Nanobody design against a Bacillota phage protein

Target, a phage protein from Bacillota (possibly a single domain of it): MTTQKPTISGQTQSGFKYVLKKKDLNNFELFEALSELQDNPLLLPKVVLLLLGCEQKKMLYDHVREKDGTVPIEKIEKEITDIFKQVKEIKN

Starting nanobody, numbered sequentially along the chain: DVQLVESGGGLVQPGGSLRLSCAYSGSIRRIWAIDWYRQAPGKERELVAGIAFALLGLADSTNYADSVKGRFTISRDSAKNTVYLQMNSLKPEDTAVYYCNAGYIGPSGFEEYWGQGTQVTVSS

Computed backbone of the complex, before any changes:
């Protein structure tokens, strides 16, 4: 018997709480953006949008925002990598 | 398609050191992470250490289980397509089969590949 939840929720190492829709993880446009990311780092905001949606993207930006208002690229990358690692571990 | 081959396991005395290797081949550009897991007899497989390959070329990110922090070090030699697990100050409770696991971005989303494992035995 297989029971599937429509969402996956978790918290990154820095404390960002997220909720992913499983349908978004099975989205070909997300796969396409990820497959091109190494060759075009400017796709990172698109990956964030496809993975989290608009509301959580804004929340993520605010979560890592520095006192001077900047959103550091390396912190965004770390948060996204943390989410991917947790998704990978759930499948195991 | 990705293939993983672990090596470097063996028998060692408590306090000793070993270096495990995970050689990866195939569609290596799609690999985004290599993790080491271990499984002792009668126990569940557990994450030991992981390295996430830099998505934007900035820096690889490493993580460790609390039980191995300060004793184990994961590293990557991309020229040799190999990830290493340096294990120092080994204890009998580190005895397990160690498995390499690759995170892979494929057409059906996130995929995983496993190696066959290498035995590490720490005995007094």
């Amino acid at each position: 018997m297989t029971t599937q939840k429509p969402t996956i929720s978790g918290q990154t190492q820095s404390g960002f709480k997220y909720v992913l829709k499983k349908k978004d993880l099975n989205n070909f446009e997300l796969f396409e953006a990820l497959s091109e990311l190494q060759d075009n780092p400017l796709l990172l905001p698109k990956v964030v949008l496809l993975l989290l949606g608009c509301e959580q993207k804004k929340m993520l930006y605010d979560h890592v925002r520095e006192k001077d208002g900047t959103v550091p690229i390396e912190k965004i990358e770390k948060e996204i990598t943390d989410i991917f690692k947790q998704v990978k571990e759930i499948k195991n | 398609d990705v293939q993983l081959v672990e090596s470097g396991g063996g028998l060692v005395q408590p306090g000793g050191s070993l270096r495990l290797s995970c050689a990866y081949s195939g569609s290596i550009r799609r690999i985004w992470a290599i993790d080491w897991y271990r499984q002792a007899p009668g126990k569940e497989r557990e994450l030991v250490a992981g390295i996430a390959f830099a998505l934007l070329g900035l820096a690889d990110s490493t993580n460790y289980a609390d039980s191995v922090k300060g004793r184990f070090t994961i590293s990557r030699d991309s020229a040799k397509n190999t990830v290493y697990l340096q294990m120092n100050s080994l204890k009998p409770e580190d005895t397990a089969v160690y498995y390499c696991n690759a995170g892979y971005i494929g057409p059906s989303g996130f995929e995983e590949y496993w190696g066959q494992g290498t035995q590490v035995t720490v005995s007094s």

All structures and changes in binding described here are computed predictions, not measurements.

Round 1. The edits are R29H/R30N in the nanobody's CDR1 and N101W/A102W in CDR3, and predicted affinity decreases. In the starting design, which is the first baseline, R29 forms a salt bridge with target D39 and N101 hydrogen-bonds to target K88, while R30 and A102 only graze the target. The variant cannot be placed with confidence. Losing those polar partners or crowding K88 with tryptophans could each be responsible, and the edits are dropped.

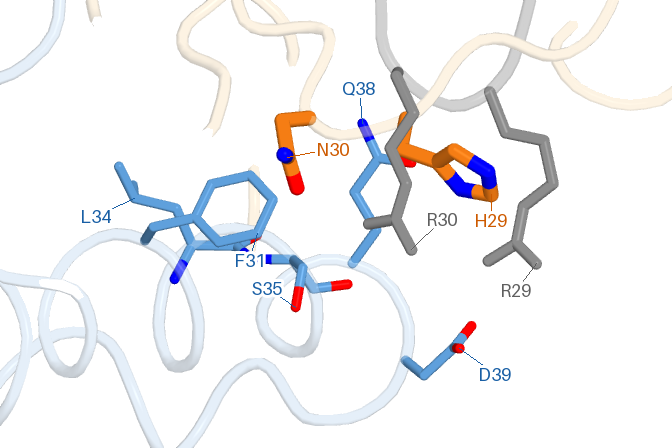
R30N and R29H near target F31, L34, S35, Q38 and D39, with old side chains gray, new ones orange and target residues blue. Each close-up shows one of several predicted models, with close polar atoms joined by dashes; the text goes by what most predictions agree on, which may be fewer bonds.

Round 2. R30Y/L56V/G57Y/G106S, spread over all three CDRs, is predicted to boost binding. In CDR2, Y57 lies against target P41 and I73 and makes a backbone hydrogen bond to target E77, where glycine had no steady contact. V56 keeps the leucine's contacts with target L37 and P41 and its backbone bond to E77, but no longer packs against L44 or E77. Y30 and S106 stay peripheral. Elsewhere, nanobody L58 gains a backbone bond to E77 and contact with target K78, nanobody A33 meets target K88, and nanobody D35 loses its salt bridge to target K85. An aromatic ring covering nonpolar surface is a plausible source of the gain, though no edit is tested alone. All four enter the baseline.

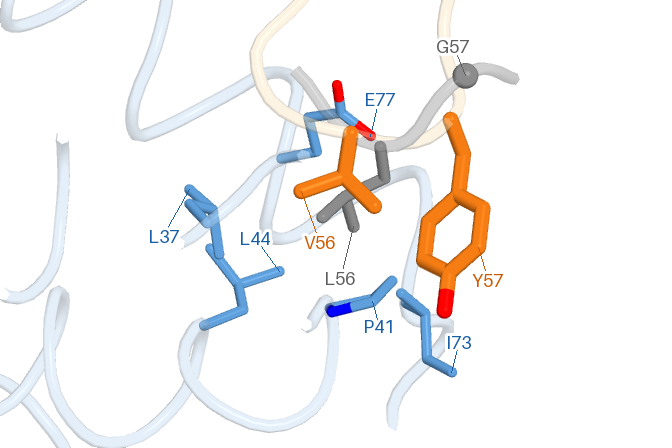
L56V and G57Y beside target L37, P41, L44, I73 and E77.

Round 3. With P107L/S108G/F110I/E111K in CDR3, predicted affinity decreases. Baseline P107 rests on target F28 and F31, and F110 sits against target L25 and F84, with its backbone bonded to target K91. S108 and E111 make only glancing contact. No reliable pose emerges for the variant, so the cause is uncertain, but trading proline away and adding glycine may loosen the loop just as it loses its aromatic ring. The baseline stands.

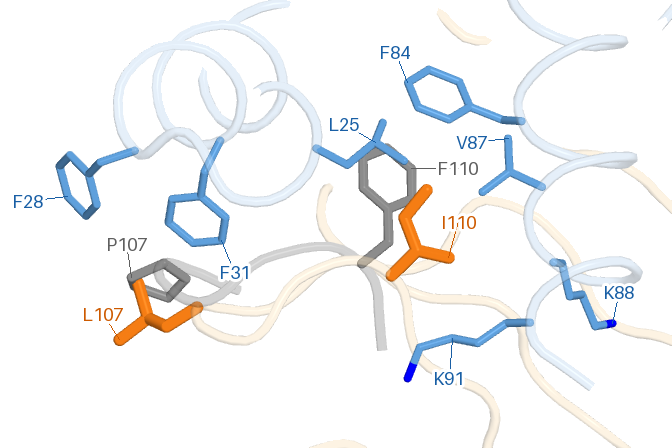
F110I and P107L with target L25, F28, F31, F84, V87, K88 and K91.

Round 4. L55G, in CDR2, is predicted to diminish binding sharply. The baseline leucine packs against target E77, I80 and F84 and makes a backbone hydrogen bond to E77. Glycine could still offer that bond, yet the complex can no longer be modelled with confidence. This suggests that the leucine side chain is a hydrophobic anchor, although glycine's flexibility may add to the loss. L55 stays.

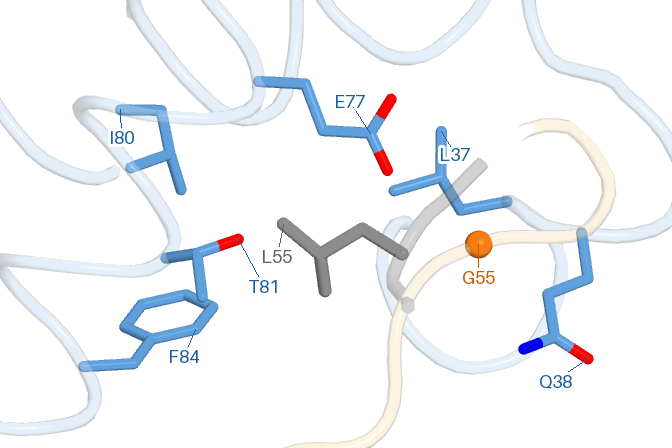
L55G laid onto the earlier design's pose, with target L37, Q38, E77, I80, T81 and F84.

Round 5. Next door in CDR2, A54Y lowers predicted affinity. The alanine just brushes target Q38 and E77, and the tyrosine variant has no dependable pose. Light contact need not mean spare room, and a large ring here may crowd the target or distort the loop that presents L55. Alanine is retained.

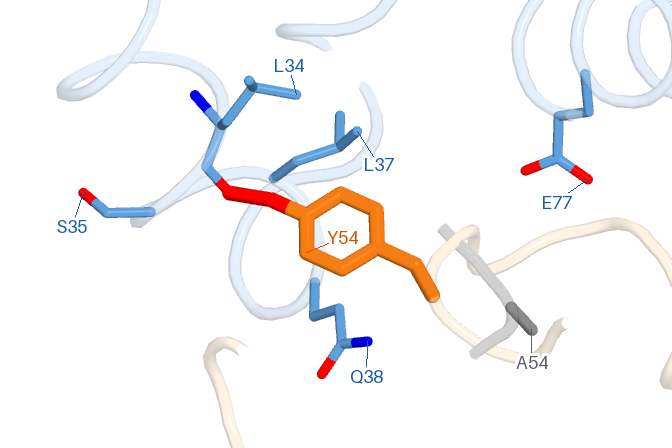
A54Y near target L34, S35, L37, Q38 and E77.

Round 6. L58F, also in CDR2, leaves predicted affinity about the same. Leucine lies along target E74, E77 and K78, with a backbone bond to E77. Phenylalanine keeps E74 and E77 and reaches target I73, but gives up K78 and the bond. The salt bridge from nanobody D35 to target K85 returns, while nanobody A33 loses touch with target K88. The exchanges appear to cancel, and the edit is not kept.

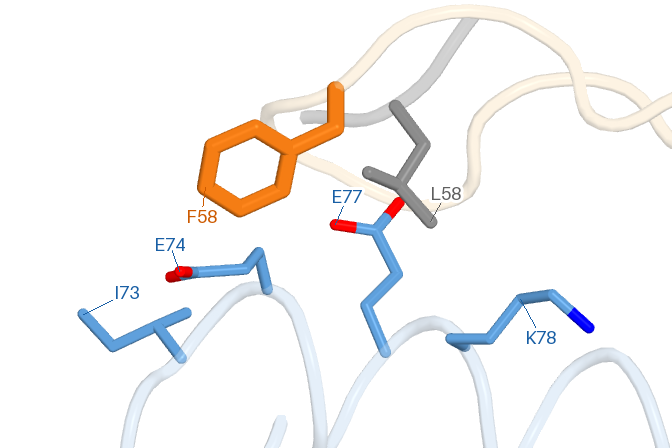
L58F beside target I73, E74, E77 and K78.

Round 7. The CDR3 pair S106R/F110L is predicted to diminish binding. Position 106 only skims target F31 as either residue. L110 still meets target F84 but lacks the phenylalanine's contact with target L25 and its backbone bond to target K91. Nanobody L55 also comes away from target I80 and F84, and nanobody A33 from target K88. New polar contacts, from nanobody R29 to the backbone of target S35 and from nanobody D35 to target K85, do not make up for this. The smaller residue at 110 is the likelier cause, though it is not isolated, and the baseline is unchanged.

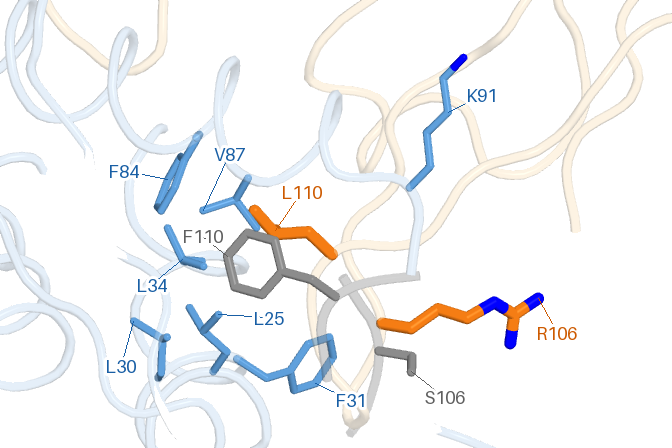
F110L and S106R with target L25, L30, F31, L34, F84, V87 and K91.

Round 8. Under L58Y/F110Y, predicted affinity decreases steeply. The variant gives no trustworthy pose to compare with the baseline, where L58 runs along target E74, E77 and K78 and F110 packs against target L25 and F84. Since position 58 accepted a ring in round 6, suspicion falls on the added hydroxyls, particularly at 110, where a polar group could be buried without a partner. Neither edit is tested separately, and both are discarded.

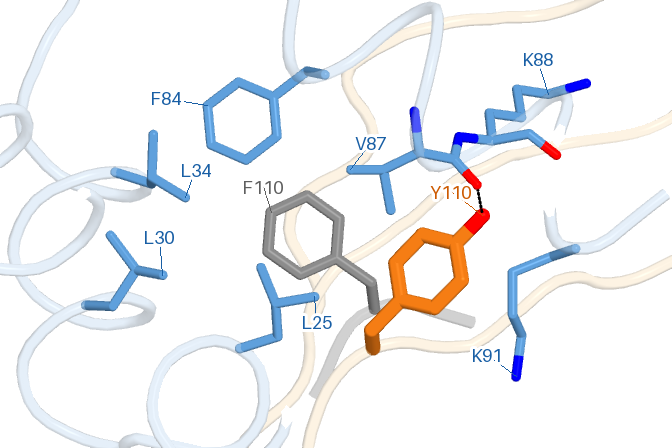
F110Y among target L25, L30, L34, F84, V87, K88 and K91.

Round 9. W32Y in CDR1 increases predicted affinity. Tryptophan packs against target F84, K85 and K88. Tyrosine keeps F84 and K88 but releases K85, which regains its salt bridge with nanobody D35. The smaller ring may cover the nonpolar surface while leaving the lysine better placed to pair. That bridge also appeared in rounds 6 and 7 without a net gain, so it is unlikely to be the whole explanation. Y32 joins the baseline.

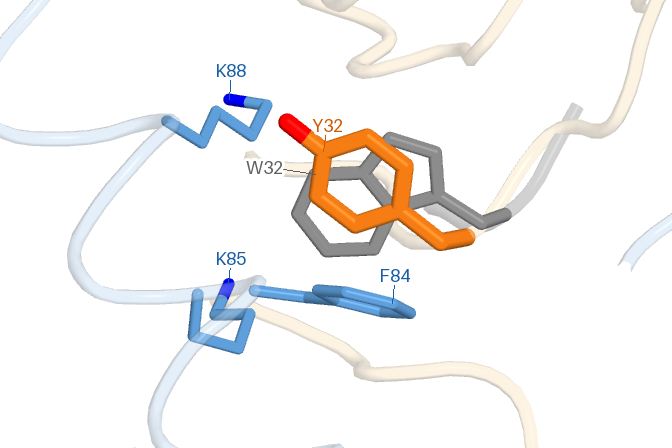
W32Y beside target F84, K85 and K88.

Round 10. E112Q in CDR3 has no appreciable effect on predicted binding. Both side chains lie against target K88, and glutamine adds a hydrogen bond to that residue's backbone. The glutamate forms no salt bridge in this baseline, which may be why removing its charge costs so little. E112 remains.

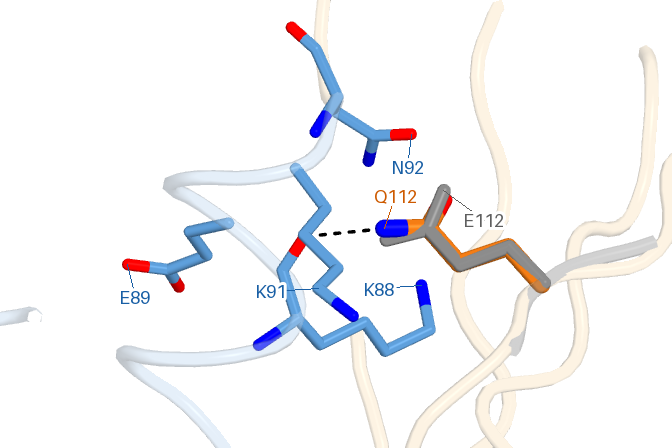
E112Q near target K88, E89, K91 and N92.

Round 11. After P107S in CDR3, predicted affinity holds steady. Serine rests on target F28 and F31 just as proline does, and the only contact lost is between nanobody E112 and target K88. The proline ring therefore seems dispensable, making its removal alone an unlikely explanation for round 3. The baseline keeps P107.

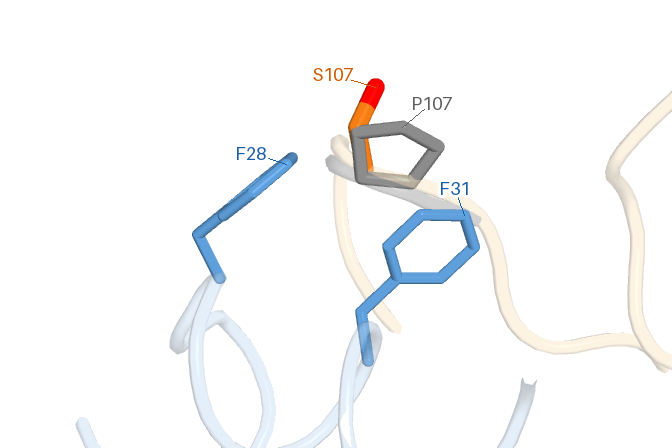
P107S against target F28 and F31.

Round 12. L55F/S106K, in CDR2 and CDR3, is predicted to diminish binding greatly. Baseline L55 fits against target E77, I80 and F84, whereas S106 hardly reaches target F31. The variant's placement is unreliable. A rigid ring that does not fit the leucine's site is the more plausible cause, but the lysine cannot be cleared, since arginine at 106 was also part of a predicted loss. Neither edit is kept.

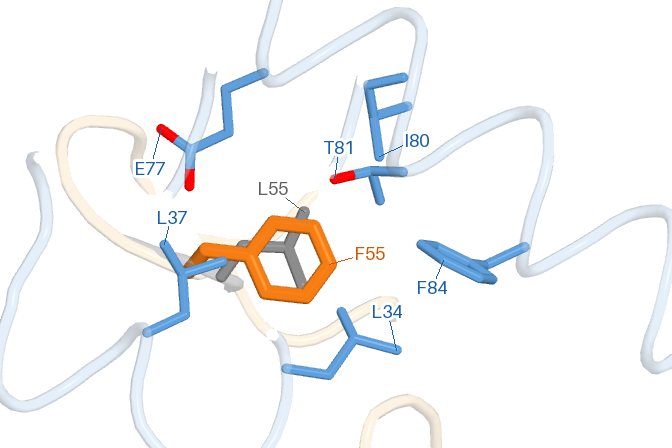
L55F with target L34, L37, E77, I80, T81 and F84.

Round 13. With L55V alone, predicted affinity decreases. Valine preserves the packing and backbone bond at target E77 and touches target L37, but no longer contacts target I80 or F84. Being hydrophobic is apparently not enough, and the site seems to need leucine's reach. The loss is milder than with glycine, as a partly filled site would suggest. L55 stays.

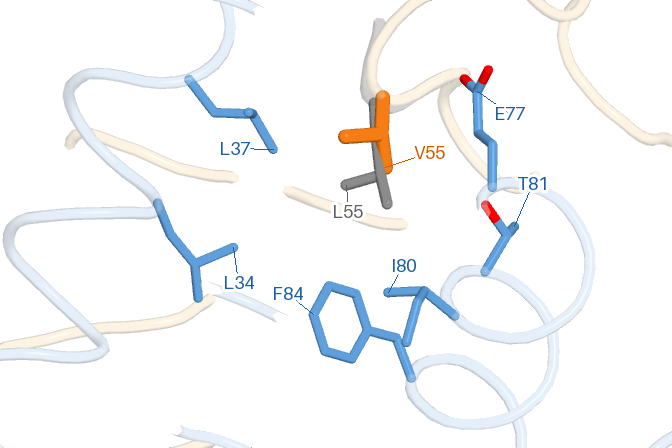
L55V with target L34, L37, E77, I80, T81 and F84.

Round 14. A54L/L55F/G103V/F110Q, across CDR2 and CDR3, brings a large drop in predicted affinity and leaves the pose unresolved. The edits replace both L55 and F110, which in this baseline packs against target L25, F84 and V87. They also add bulk at A54, near target Q38 and E77, and at G103, near target K88. Any of these could contribute, and a polar glutamine looks especially ill suited to the phenylalanine's nonpolar surroundings. None is carried forward.

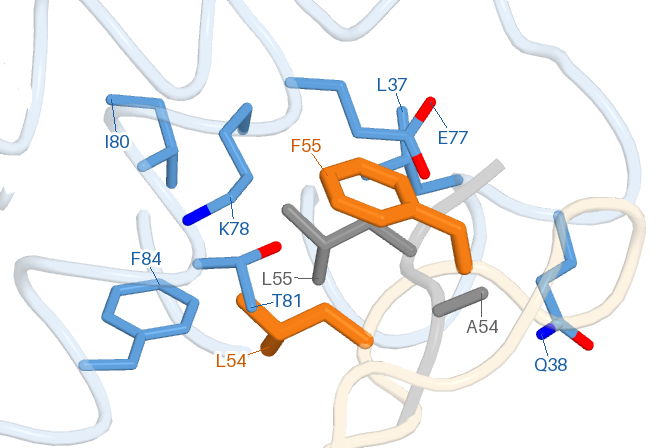
L55F and A54L laid onto the earlier design's pose, with target L37, Q38, E77, K78, I80, T81 and F84.

Round 15. For L55H/S108R, predicted affinity decreases sharply. Histidine substitutes a polar ring for the leucine that meets target I80 and F84, while arginine replaces a serine that only grazes target N26. No convincing pose is found. The result agrees with the other edits at 55, although the arginine's share is unknown, and the baseline stands.

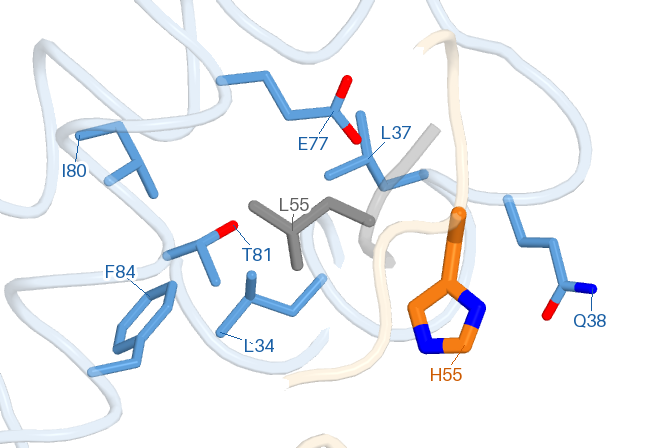
L55H with target L34, L37, Q38, E77, I80, T81 and F84.

Round 16. L58A in CDR2 is predicted to boost binding. Alanine keeps the packing and backbone bond at target E77 while shedding the leucine's contacts with target E74 and K78, and nanobody L55 gains contact with target T81. A large hydrophobic group probably earns little on this charged surface, consistent with the lack of benefit from phenylalanine, and trimming it may let the loop seat better. A58 enters the baseline.

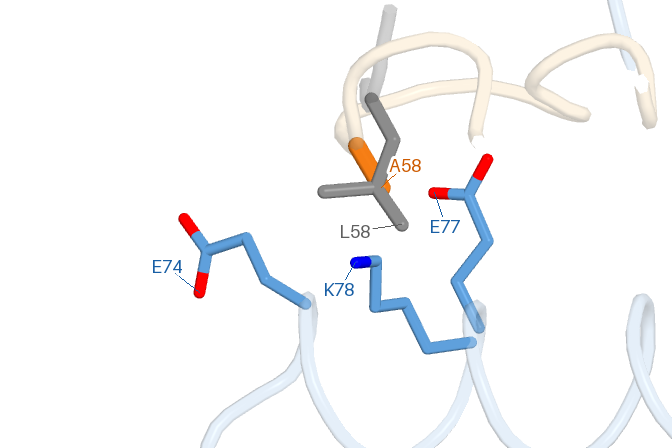
L58A beside target E74, E77 and K78.

Round 17. With I28N/I105V, in CDR1 and CDR3, predicted affinity increases. N28 lightly touches target F31, where isoleucine had no steady contact, and V105 packs against target F31 and L34 as I105 did. Nanobody Y30 now meets L34 too, while nanobody L55 loses its backbone bond to target E77 and its contact with target F84. These mixed changes do not clearly explain the gain or assign it to either edit. Both are kept.

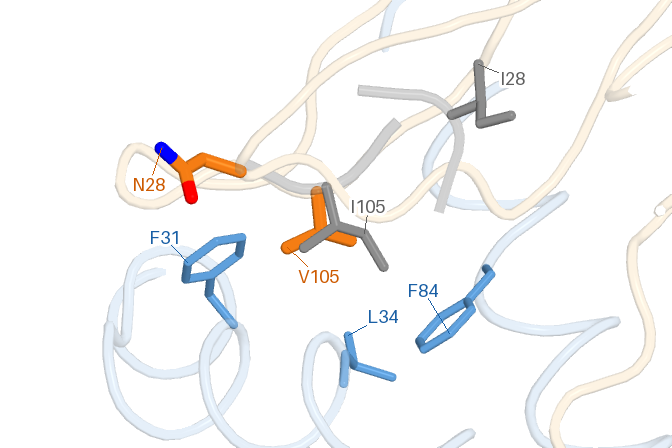
I105V and I28N near target F31, L34 and F84.

The round 17 design is the best overall. It carries I28N/R30Y/W32Y/L56V/G57Y/L58A/I105V/G106S, has a confidently modelled interface and is predicted to bind far more strongly than the starting nanobody.

Final sequence: DVQLVESGGGLVQPGGSLRLSCAYSGSNRYIYAIDWYRQAPGKERELVAGIAFALVYAADSTNYADSVKGRFTISRDSAKNTVYLQMNSLKPEDTAVYYCNAGYVSPSGFEEYWGQGTQVTVSS

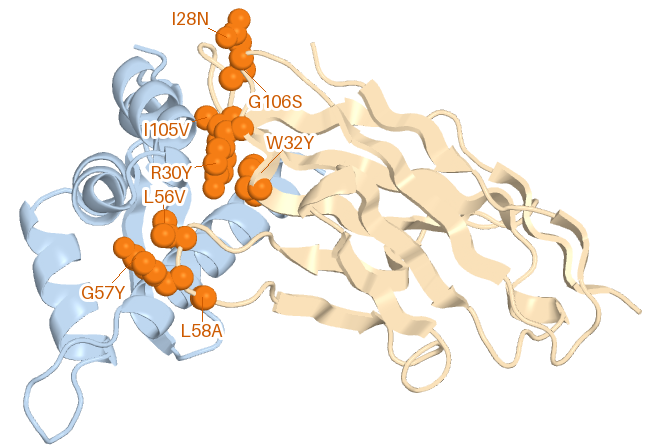
The final complex, with the target pale blue, the nanobody pale orange and side chains that differ from the start shown as orange spheres.

The predictions favor a binder that fits closely against this target's hydrophobic helical surface and pairs with the charged residues alongside it. The clearest preference is leucine at nanobody position 55, which finally packs against target L37, E77, I80 and T81. Glycine and valine each lower predicted affinity there, as does every combination containing phenylalanine or histidine. The rest of CDR2 is best served by V56 and Y57 over target L37, P41 and I73, a small residue at 58, and backbone hydrogen bonds from all three to target E77.

In CDR3, the models favor phenylalanine at 110, against target L25, F84, V87 and K91. Every variant replacing it loses predicted affinity, though always alongside other edits. Compact residues at 105 and 107 cover target F28, F31 and L34, and serine does as well as proline at 107. In CDR1, Y30 meets target L34, and tyrosine is preferred to tryptophan at 32, against target F84 and K88. Target K85 and K88 take salt bridges from nanobody D35 and hydrogen bonds from nanobody N63 and N101, respectively, while the charge at nanobody position 112 appears optional.

The predictions argue against replacing L55 or F110, enlarging A54, or adding bulk simply to gain contact. At positions 32 and 58, the smaller side chain touches less of the target and is predicted to bind better.